# Shaping a minibinder against NimA

The target is NimA from Chitinophaga, a nitroimidazole reductase of the pyridoxamine 5'-phosphate oxidase superfamily. The binding site is a helical stretch toward its C-terminal end, together with the long loop that follows.

Target sequence: MLGNLLPEQIEDILTRHVTGRIGCTDGQQPYIVPVSYAYNGTYLVAHSKPGLKIDIMRKNAAVCFEVDEIDDLVNWRSVLVRGRYQEVTDPREKYYLMKFLVGHLQQYHASELAVLNEMSKGLDIQGEAPPIIRPIVFKITVIEKTGRYEKGMTGHGMAES

Starting minibinder: RRRRRRILRRLRRILRIYQKLSDKYAKSDNIEDYMEFNFNVMLDFIEVTSELDDDDDDDDEEIKEEIEKIREFFSKGLEETEKKLEEEKQ

Predicted structure:
């Protein structure tokens, strides 16, 4: 069975995950990358070092975001967010959003945290004060959320045999 | 397990960094440096503990002890940061 997720199912999936994918474009080429995020019921919070996706989103704030759960070929659900990039520059707001993001990430010990490697390596090396890296903190404000699912017979389509 | 020893060593390094540098950054006039110190240490901690997400490692008392010490330092770091932010608000 194929269908649309209910609003509460969309909220649940957005809330339970820590890694999704951002799509952005400067009008010529689409660019899609994974991102660690947290959803607070209203918008998404993420952080990034400077780079291509930040440059693209600063020029064109229209973005999309996707997260999914895939059990097998016929049992999956996927959420798509249309939204806008909004960079956070106020130090106080940046603090509370980072606190929220890090608090969310702490709840998840699974392999879903693989995208954090860039930040952590700066602290490990010499026991001296590491270089201070000030990441870009941003929101994705939500314009639209949609979700799709498939729910079928597990294992081999017993309903057909 | 060799993975367990590597994880414990990394946790001890994180705790050592906190113990050695937390007072230096807490006394800094630059609140953003203190914020970034605390969050960077916590991100390293999360990366290391993500490797523990199997039942094999849950019962290791040495690992549990190091984790709790690091969480206490981070909680104190957040309290200090919030205090500094309130002081700058006036």
């Amino acid at each position: 069975m194929l269908g649309n997720l209910l609003p509460e199912q969309i909220e649940d999936i957005l809330t339970r995950h820590v890694t999704g994918r951002i799509g952005c474009t400067d009008g010529q080429q689409p660019y899609i990358v994974p991102v660690s995020y947290a959803y607070n019921g209203t918008y998404l919070v993420a952080h990034s070092k400077p780079g291509l996706k930040i440059d693209i989103m600063r020029k064109n704030a229209a973005v999309c975001f996707e997260v999914d759960e895939i059990d097998d070929l016929v049992n999956w659900r996927s959420v798509l967010v249309r939204g806008r990039y909004q960079e956070v520059t106020d130090p106080r707001e940046k603090y509370y959003l980072m606190k929220f993001l890090v608090g969310h990430l702490q709840q998840y010990h699974a392999s879903e945290l693989a995208v954090l490697n860039e930040m952590s390596k700066g602290l490990d090396i010499q026991g001296e004060a590491p270089p201070i890296i000030r990441p870009i903190v941003f929101k994705i404000t939500v314009i639209e959320k949609t979700g799709r699912y498939e729910k079928g017979m597990t294992g081999h389509g017993m309903a057909e045999s | 397990r060799r993975r367990r020893r590597r994880i414990l060593r990394r946790l001890r390094r994180i705790l050592r960094i906190y113990q050695k540098l937390s007072d230096k950054y807490a006394k800094s006039d630059n609140i953003e440096d203190y914020m970034e110190f605390n969050f960077n240490v916590m991100l390293d901690f999360i990366e290391v503990t993500s490797e523990l997400d199997d039942d094999d490692d849950d019962d290791d008392e040495e690992i549990k002890e190091e984790i709790e010490k690091i969480r206490e330092f981070f909680s104190k770091g957040l309290e200090e940061t919030e205090k500094k932010l309130e002081e700058e608000k006036q």

All structures and binding outcomes here come from a model's predictions, and none has been tested by experiment.

The binder is helical and 90 residues long, so any residue numbered above 90 belongs to the target. Its second helix initially runs across the site, its first lies beside the target's loop, and its fourth meets the target's Arg92, Tyr95 and Lys99. Each variant is made from the best design so far and compared with it.

## Along the binder's second helix

The first variant puts phenylalanine in place of Leu43 and alanine in place of Ser50. Predicted binding is improved, and both mutations are kept. Leu43 only grazes the target, whereas the phenylalanine rests against the target's His47, Met98, Val102, Leu105, Leu116 and Asn117. The larger ring plausibly fills a mostly hydrophobic hollow. Ala50 also gains a backbone hydrogen bond with Ala110, so this comparison cannot divide the credit.

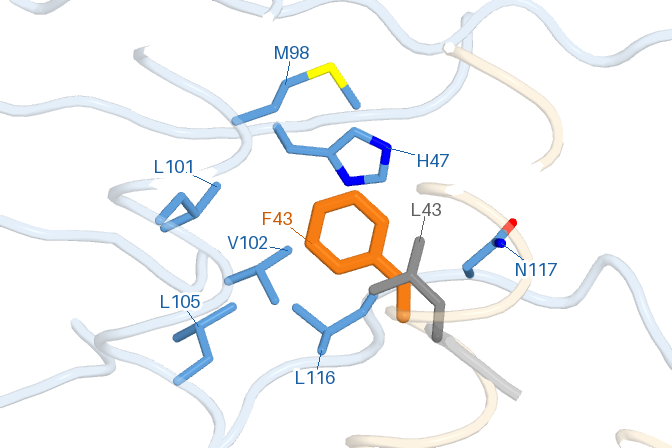
Phenylalanine (orange) in place of Leu43 (gray), with target residues in blue, including His47, Met98, Val102 and Leu116. In every panel, a dashed line is a polar contact in that particular model; the text goes by what most predictions agree on, which may be fewer bonds.

With aspartate in place of Glu36, the modelled interface improves, and the mutation is carried forward. Both acids form salt bridges with the target's Lys94 and Arg134 and touch Pro135. The contacts change too little to explain the gain, although a shorter side chain may give up less freedom in making the same charge pairs.

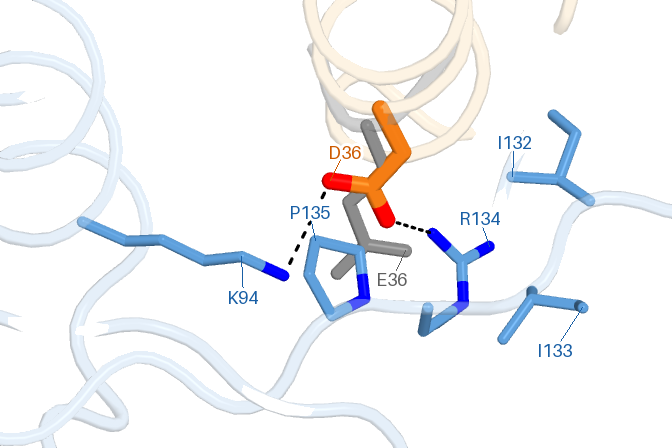
Aspartate in place of Glu36, near the target's Lys94, Arg134 and Pro135.

Phenylalanine in place of Glu32, together with serine in place of Asp36, scores below the best design so far and is dropped. Phe32 still touches the target's Pro91 and Lys94, and Ser36 touches Arg134, but the salt bridges from both positions vanish and the binder moves. This basic patch appears to favor acidic partners.

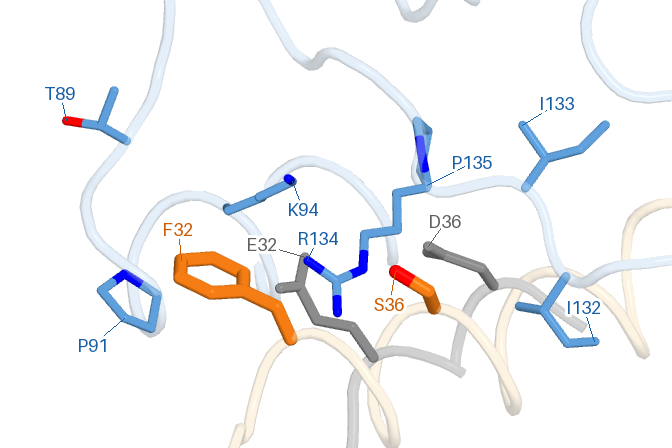
Phenylalanine in place of Glu32 and serine in place of Asp36, with the target's Pro91, Lys94 and Arg134.

Next come glutamine in place of Asn30, isoleucine in place of Phe39 and lysine in place of Leu78. The model finds this variant far less likely to bind, and it is discarded. There is no reliable placement from which to read new contacts. Beforehand, Asn30 hardly reaches the target, while Phe39 covers Tyr95, Met98, Lys99 and Val102, and Leu78 lies against Tyr95. Shrinking the ring or bringing a charge to that surface could each be costly.

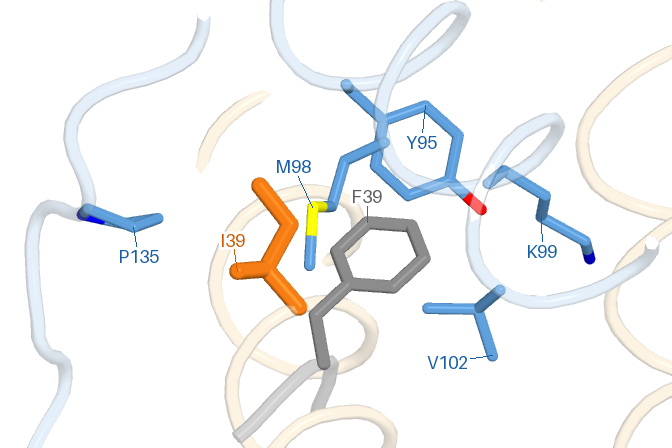
Isoleucine in place of Phe39, shown with the target's Tyr95, Met98, Lys99 and Val102.

Another variant combines aspartate in place of Asn30, isoleucine in place of Met35 and valine in place of Ile46. It scores above the best design so far and replaces it. Asp30 makes no lasting contact. Position 35 keeps the target's Tyr95 and trades Lys94 for Pro91, while position 46 leaves Val102, Leu105, Gln106 and Leu116 for Val115.

The binder settles differently, and its first helix gains contacts with the target's loop: Arg13 hydrogen-bonds to the Ile125 backbone, Tyr18 hydrogen-bonds to Lys121, and Ile17 meets Pro130. This new seating may matter more than any one side chain.

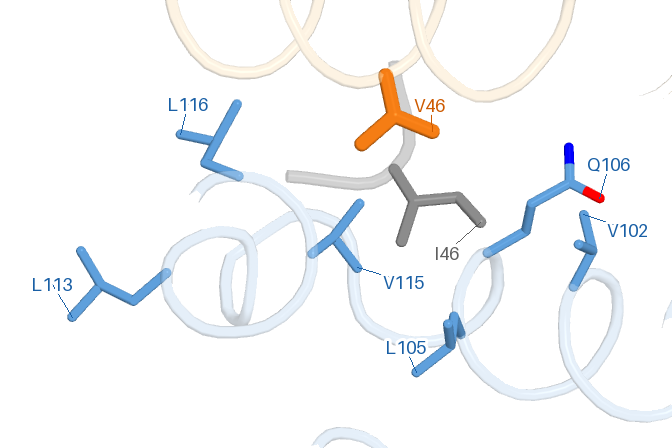
Valine in place of Ile46, among the target's Val102, Leu105, Val115 and Leu116.

## The target's loop and the neighboring hollow

With glutamate in place of Leu21 and glutamine in place of both Asn40 and Met42, the modelled interface deteriorates sharply, so none is kept. Leu21 lies against the target's Ala129 and Pro130, nonpolar contacts that glutamate fails to hold. Asn40 hydrogen-bonds to Lys121 and the Ile133 backbone, whereas Gln40 bonds to the Pro131 backbone. Position 42 moves from Gln106 to Val102. Any of these changes could contribute.

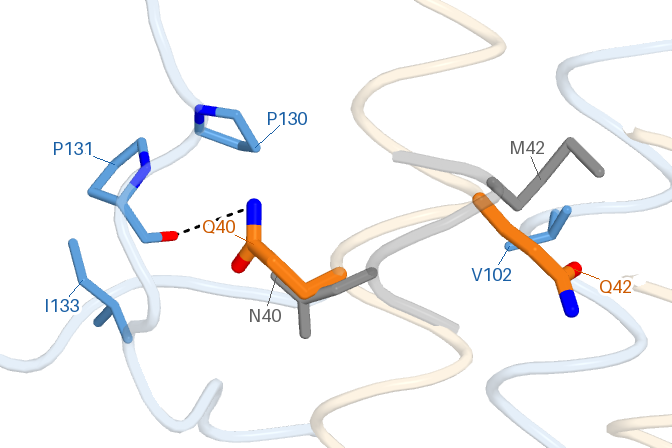
Glutamine in place of Asn40 and Met42, with the old binder overlaid on the new pose, near the target's Val102, Pro131 and Ile133.

Glutamine in place of Asn40, now paired with glycine in place of Glu47, reduces predicted binding and is set aside. Gln40 finds the target's Met119 backbone but again loses asparagine's hydrogen bonds. Glu47 bonds to Ser120 and the backbone of Lys121 and Gly122, which glycine has no side chain to reach. Both mutations thus remove polar links to the loop, and glycine may also loosen the binder's helix.

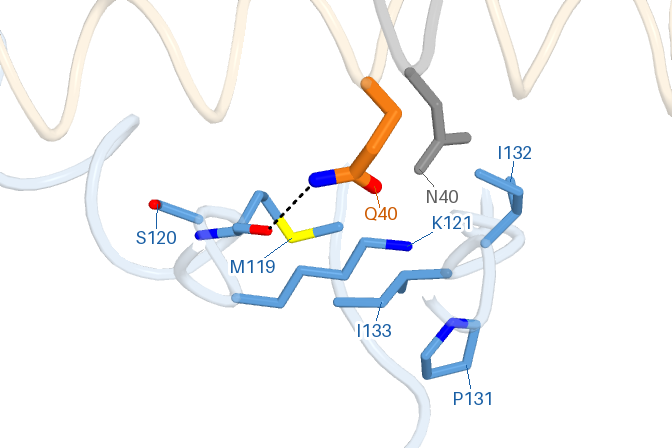
Glutamine in place of Asn40, beside the target's Met119, Lys121, Ile132 and Ile133.

A variant with glutamate in place of Tyr18 and lysine in place of Asn40 scores far below the best design so far and is rejected. Glu18 keeps neither tyrosine's hydrogen bond to the target's Lys121 nor its contact with Pro130. Lys40 merely brushes Ile132, and the binder is displaced. Neither glutamine nor lysine reproduces asparagine's bonds, suggesting that a short amide suits this spot, though position 40 is never changed alone.

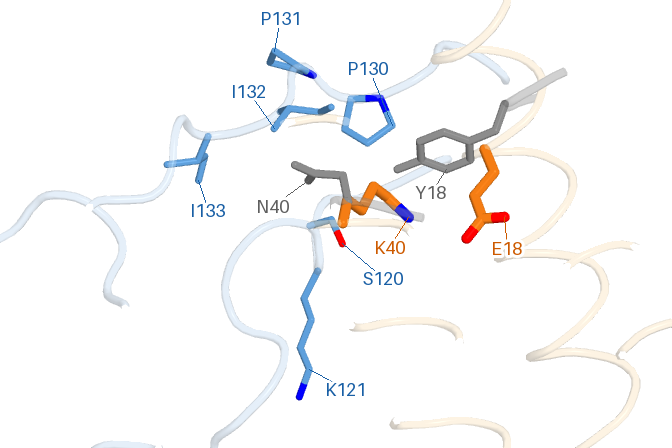
Glutamate in place of Tyr18 and lysine in place of Asn40, with the target's Lys121, Pro130 and Ile132.

Leucine in place of Phe43 restores the starting residue. Predicted binding is greatly reduced, and phenylalanine stays. In the best design so far, the ring touches the target's His47, Met98, Met119 and Pro135. Leucine keeps His47 but otherwise meets Leu116 and Asn117, and the binder slips so that Phe39 loses Tyr95. This single mutation isolates the value of Phe43, whose bulk probably helps seat the whole helix.

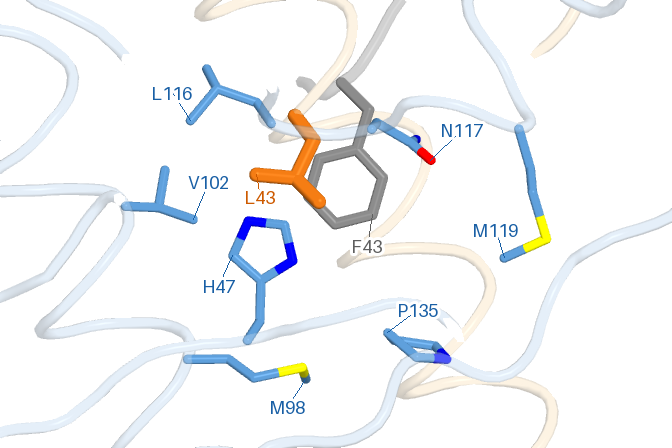
Leucine in place of Phe43, amid the target's His47, Met98, Leu116, Met119 and Pro135.

Serine in place of Asp44 makes the design much less likely to bind, by the model, and is not adopted. Aspartate forms a salt bridge with the target's Lys121 and lies against Leu123, while the neutral serine only skims Ser120 and Leu123. The binder shifts, and its Arg13, Ile17 and Tyr18 lose loop contacts too. The charge pair may hold Lys121 where other binder residues can reach it.

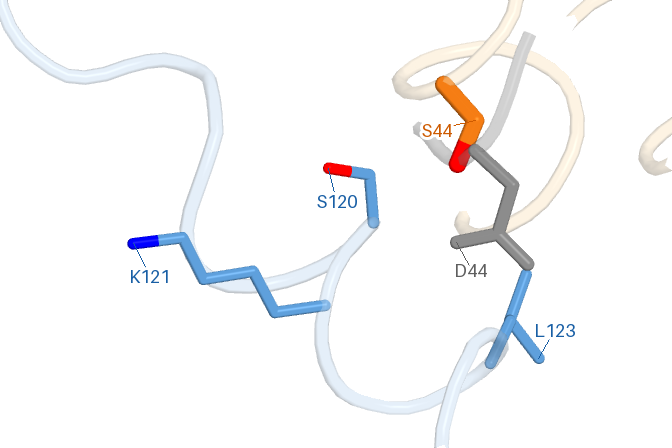
Serine in place of Asp44, next to the target's Ser120, Lys121 and Leu123.

## The binder's flanking helices and their neighbors

Leucine in place of Ile17, with aspartate in place of Thr81, brings a steep drop in predicted binding, and both are abandoned. The model cannot place this variant with confidence. Ile17 normally touches the target's Pro130, and Thr81 touches Tyr95. A charge against the aromatic ring seems the harsher change, but leucine's different branching cannot be ruled out.

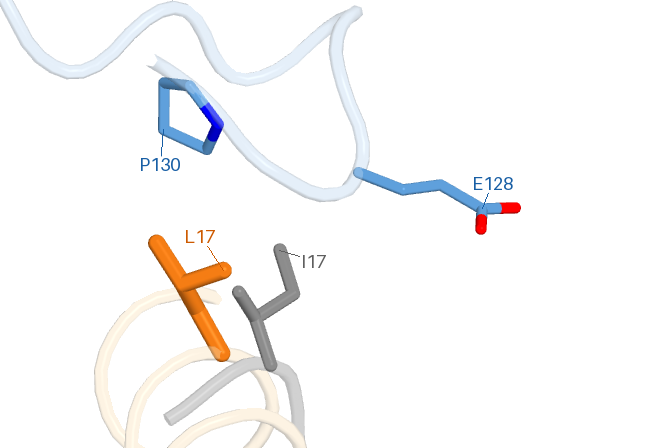
Leucine in place of Ile17, shown with the target's Glu128 and Pro130.

With arginine in place of Lys89, the modelled interface deteriorates, so lysine remains. Either residue puts a positive charge near the target's Arg92. Farther away, the binder's Tyr18 and Asn40 lose their hydrogen bonds to Lys121, but the local contacts do not explain the result.

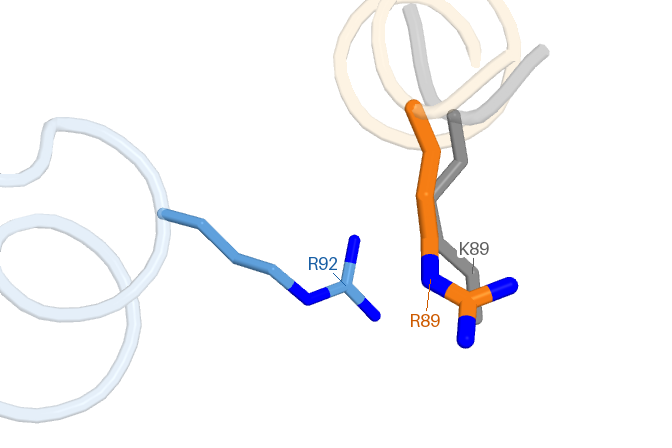
Arginine in place of Lys89, near the target's Arg92.

Asparagine in place of Leu78 scores far below the best design so far and goes no further. Leucine offers the target's Tyr95 both a backbone hydrogen bond and a nonpolar surface. Asparagine still hydrogen-bonds to Tyr95 but no longer nestles against it, and the binder changes position. A hydrogen bond apparently cannot make up for leucine's hydrophobic fit.

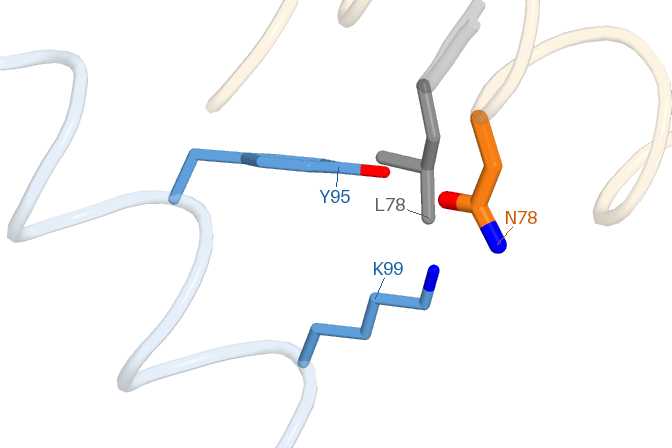
Asparagine in place of Leu78, beside the target's Tyr95 and Lys99.

When methionine is put in place of both Glu47 and Leu78, predicted binding is reduced and the pair is left behind. Met47 touches the target's Asn117 but loses glutamate's hydrogen bonds to the loop. Met78 lies against Tyr95 and Lys99, without the backbone hydrogen bond. Both positions give something up, so the cost cannot be assigned to either.

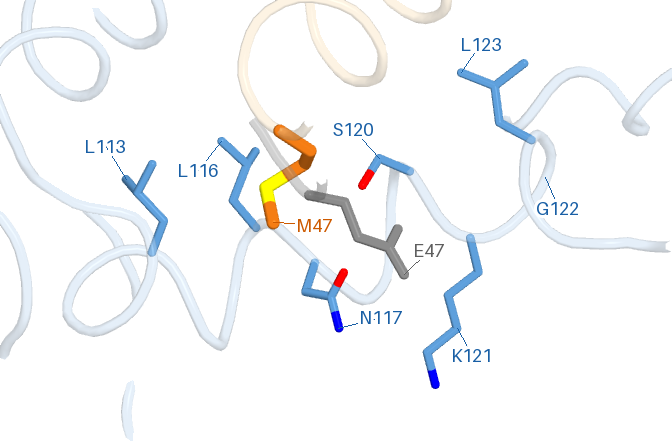
Methionine in place of Glu47, with the target's Asn117, Ser120, Lys121 and Gly122.

Glutamine in place of Asn40, serine in place of Asp44 and asparagine in place of Leu78 together leave the design far less likely to bind, by the model, and are discarded. Gln40 and Ser44 make only glancing contact with the target's loop. Asn78 both touches and hydrogen-bonds to Tyr95 here, yet that does not rescue the variant. The result agrees with the large predicted losses from Ser44 and Asn78 individually.

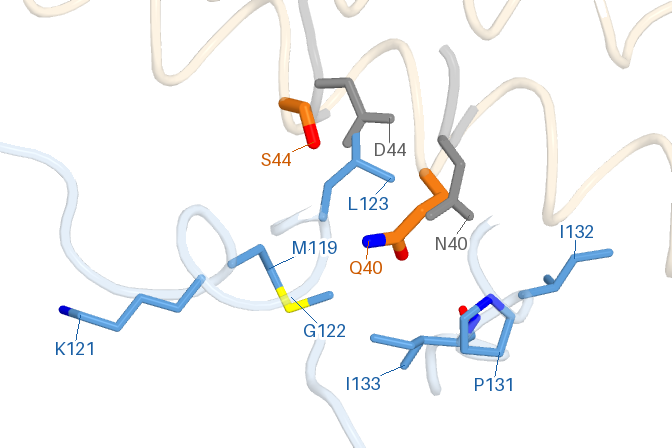
Glutamine in place of Asn40 and serine in place of Asp44, near the target's Lys121, Leu123 and Ile133.

With tryptophan in place of both Tyr18 and Glu47, plus arginine in place of Glu86, the modelled interface deteriorates severely, and the variant is dropped. Trp18 meets the target's Leu123 instead of Lys121 and Pro130. Trp47 makes only faint contact, and Arg86 loses glutamate's salt bridge with Arg92. Added bulk seems a poor exchange for these specific polar interactions.

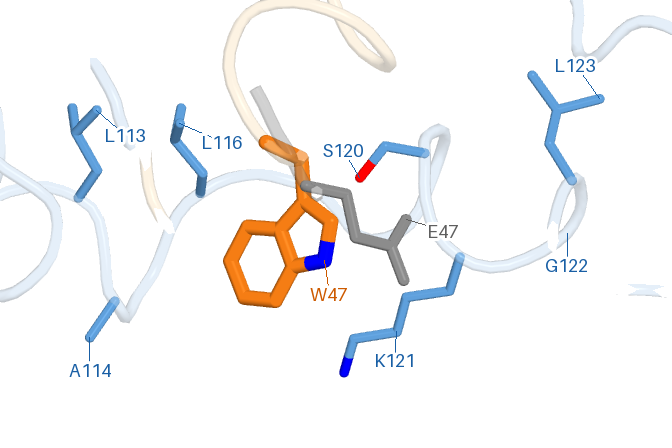
Tryptophan in place of Glu47, with the target's Leu113, Ala114, Ser120 and Lys121.

## The interface as a whole

The best design overall carries Asp30, Ile35, Asp36, Phe43, Val46 and Ala50 as its changes from the start. It scores far above the starting design, and the model is confident in its interface.

Final minibinder: RRRRRRILRRLRRILRIYQKLSDKYAKSDDIEDYIDFNFNVMFDFVEVTAELDDDDDDDDEEIKEEIEKIREFFSKGLEETEKKLEEEKQ

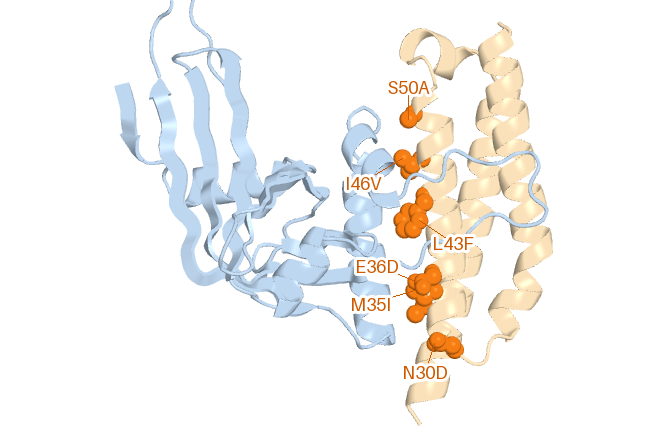
The final complex, with the target in pale blue, the binder in pale orange and the side chains changed from the start as orange spheres.

The predictions favor a hydrophobic center, with binder Phe43 in the hollow by the target's His47, Met98 and Met119, and Phe39 and Leu78 against Tyr95. Single mutations support Phe43 and Leu78, while the case for Phe39 rests on its contacts and a combined variant.

Around that center, they favor acids facing the target's basic residues: Asp36 at Lys94 and Arg134, and Asp44 at Lys121, with less direct evidence for Glu32 at Lys94 and Glu86 at Arg92. The target's loop appears to want well-placed hydrogen bonds from Tyr18, Asn40 and Glu47, and nonpolar contact from Ile17 and Leu21.

The model argues against trading the ring at binder position 43 for leucine, making position 78 polar, or removing the acids that pair with the target. Longer side chains at position 40 and bulky nonpolar ones at position 47 also look unpromising, although they appear only alongside other mutations.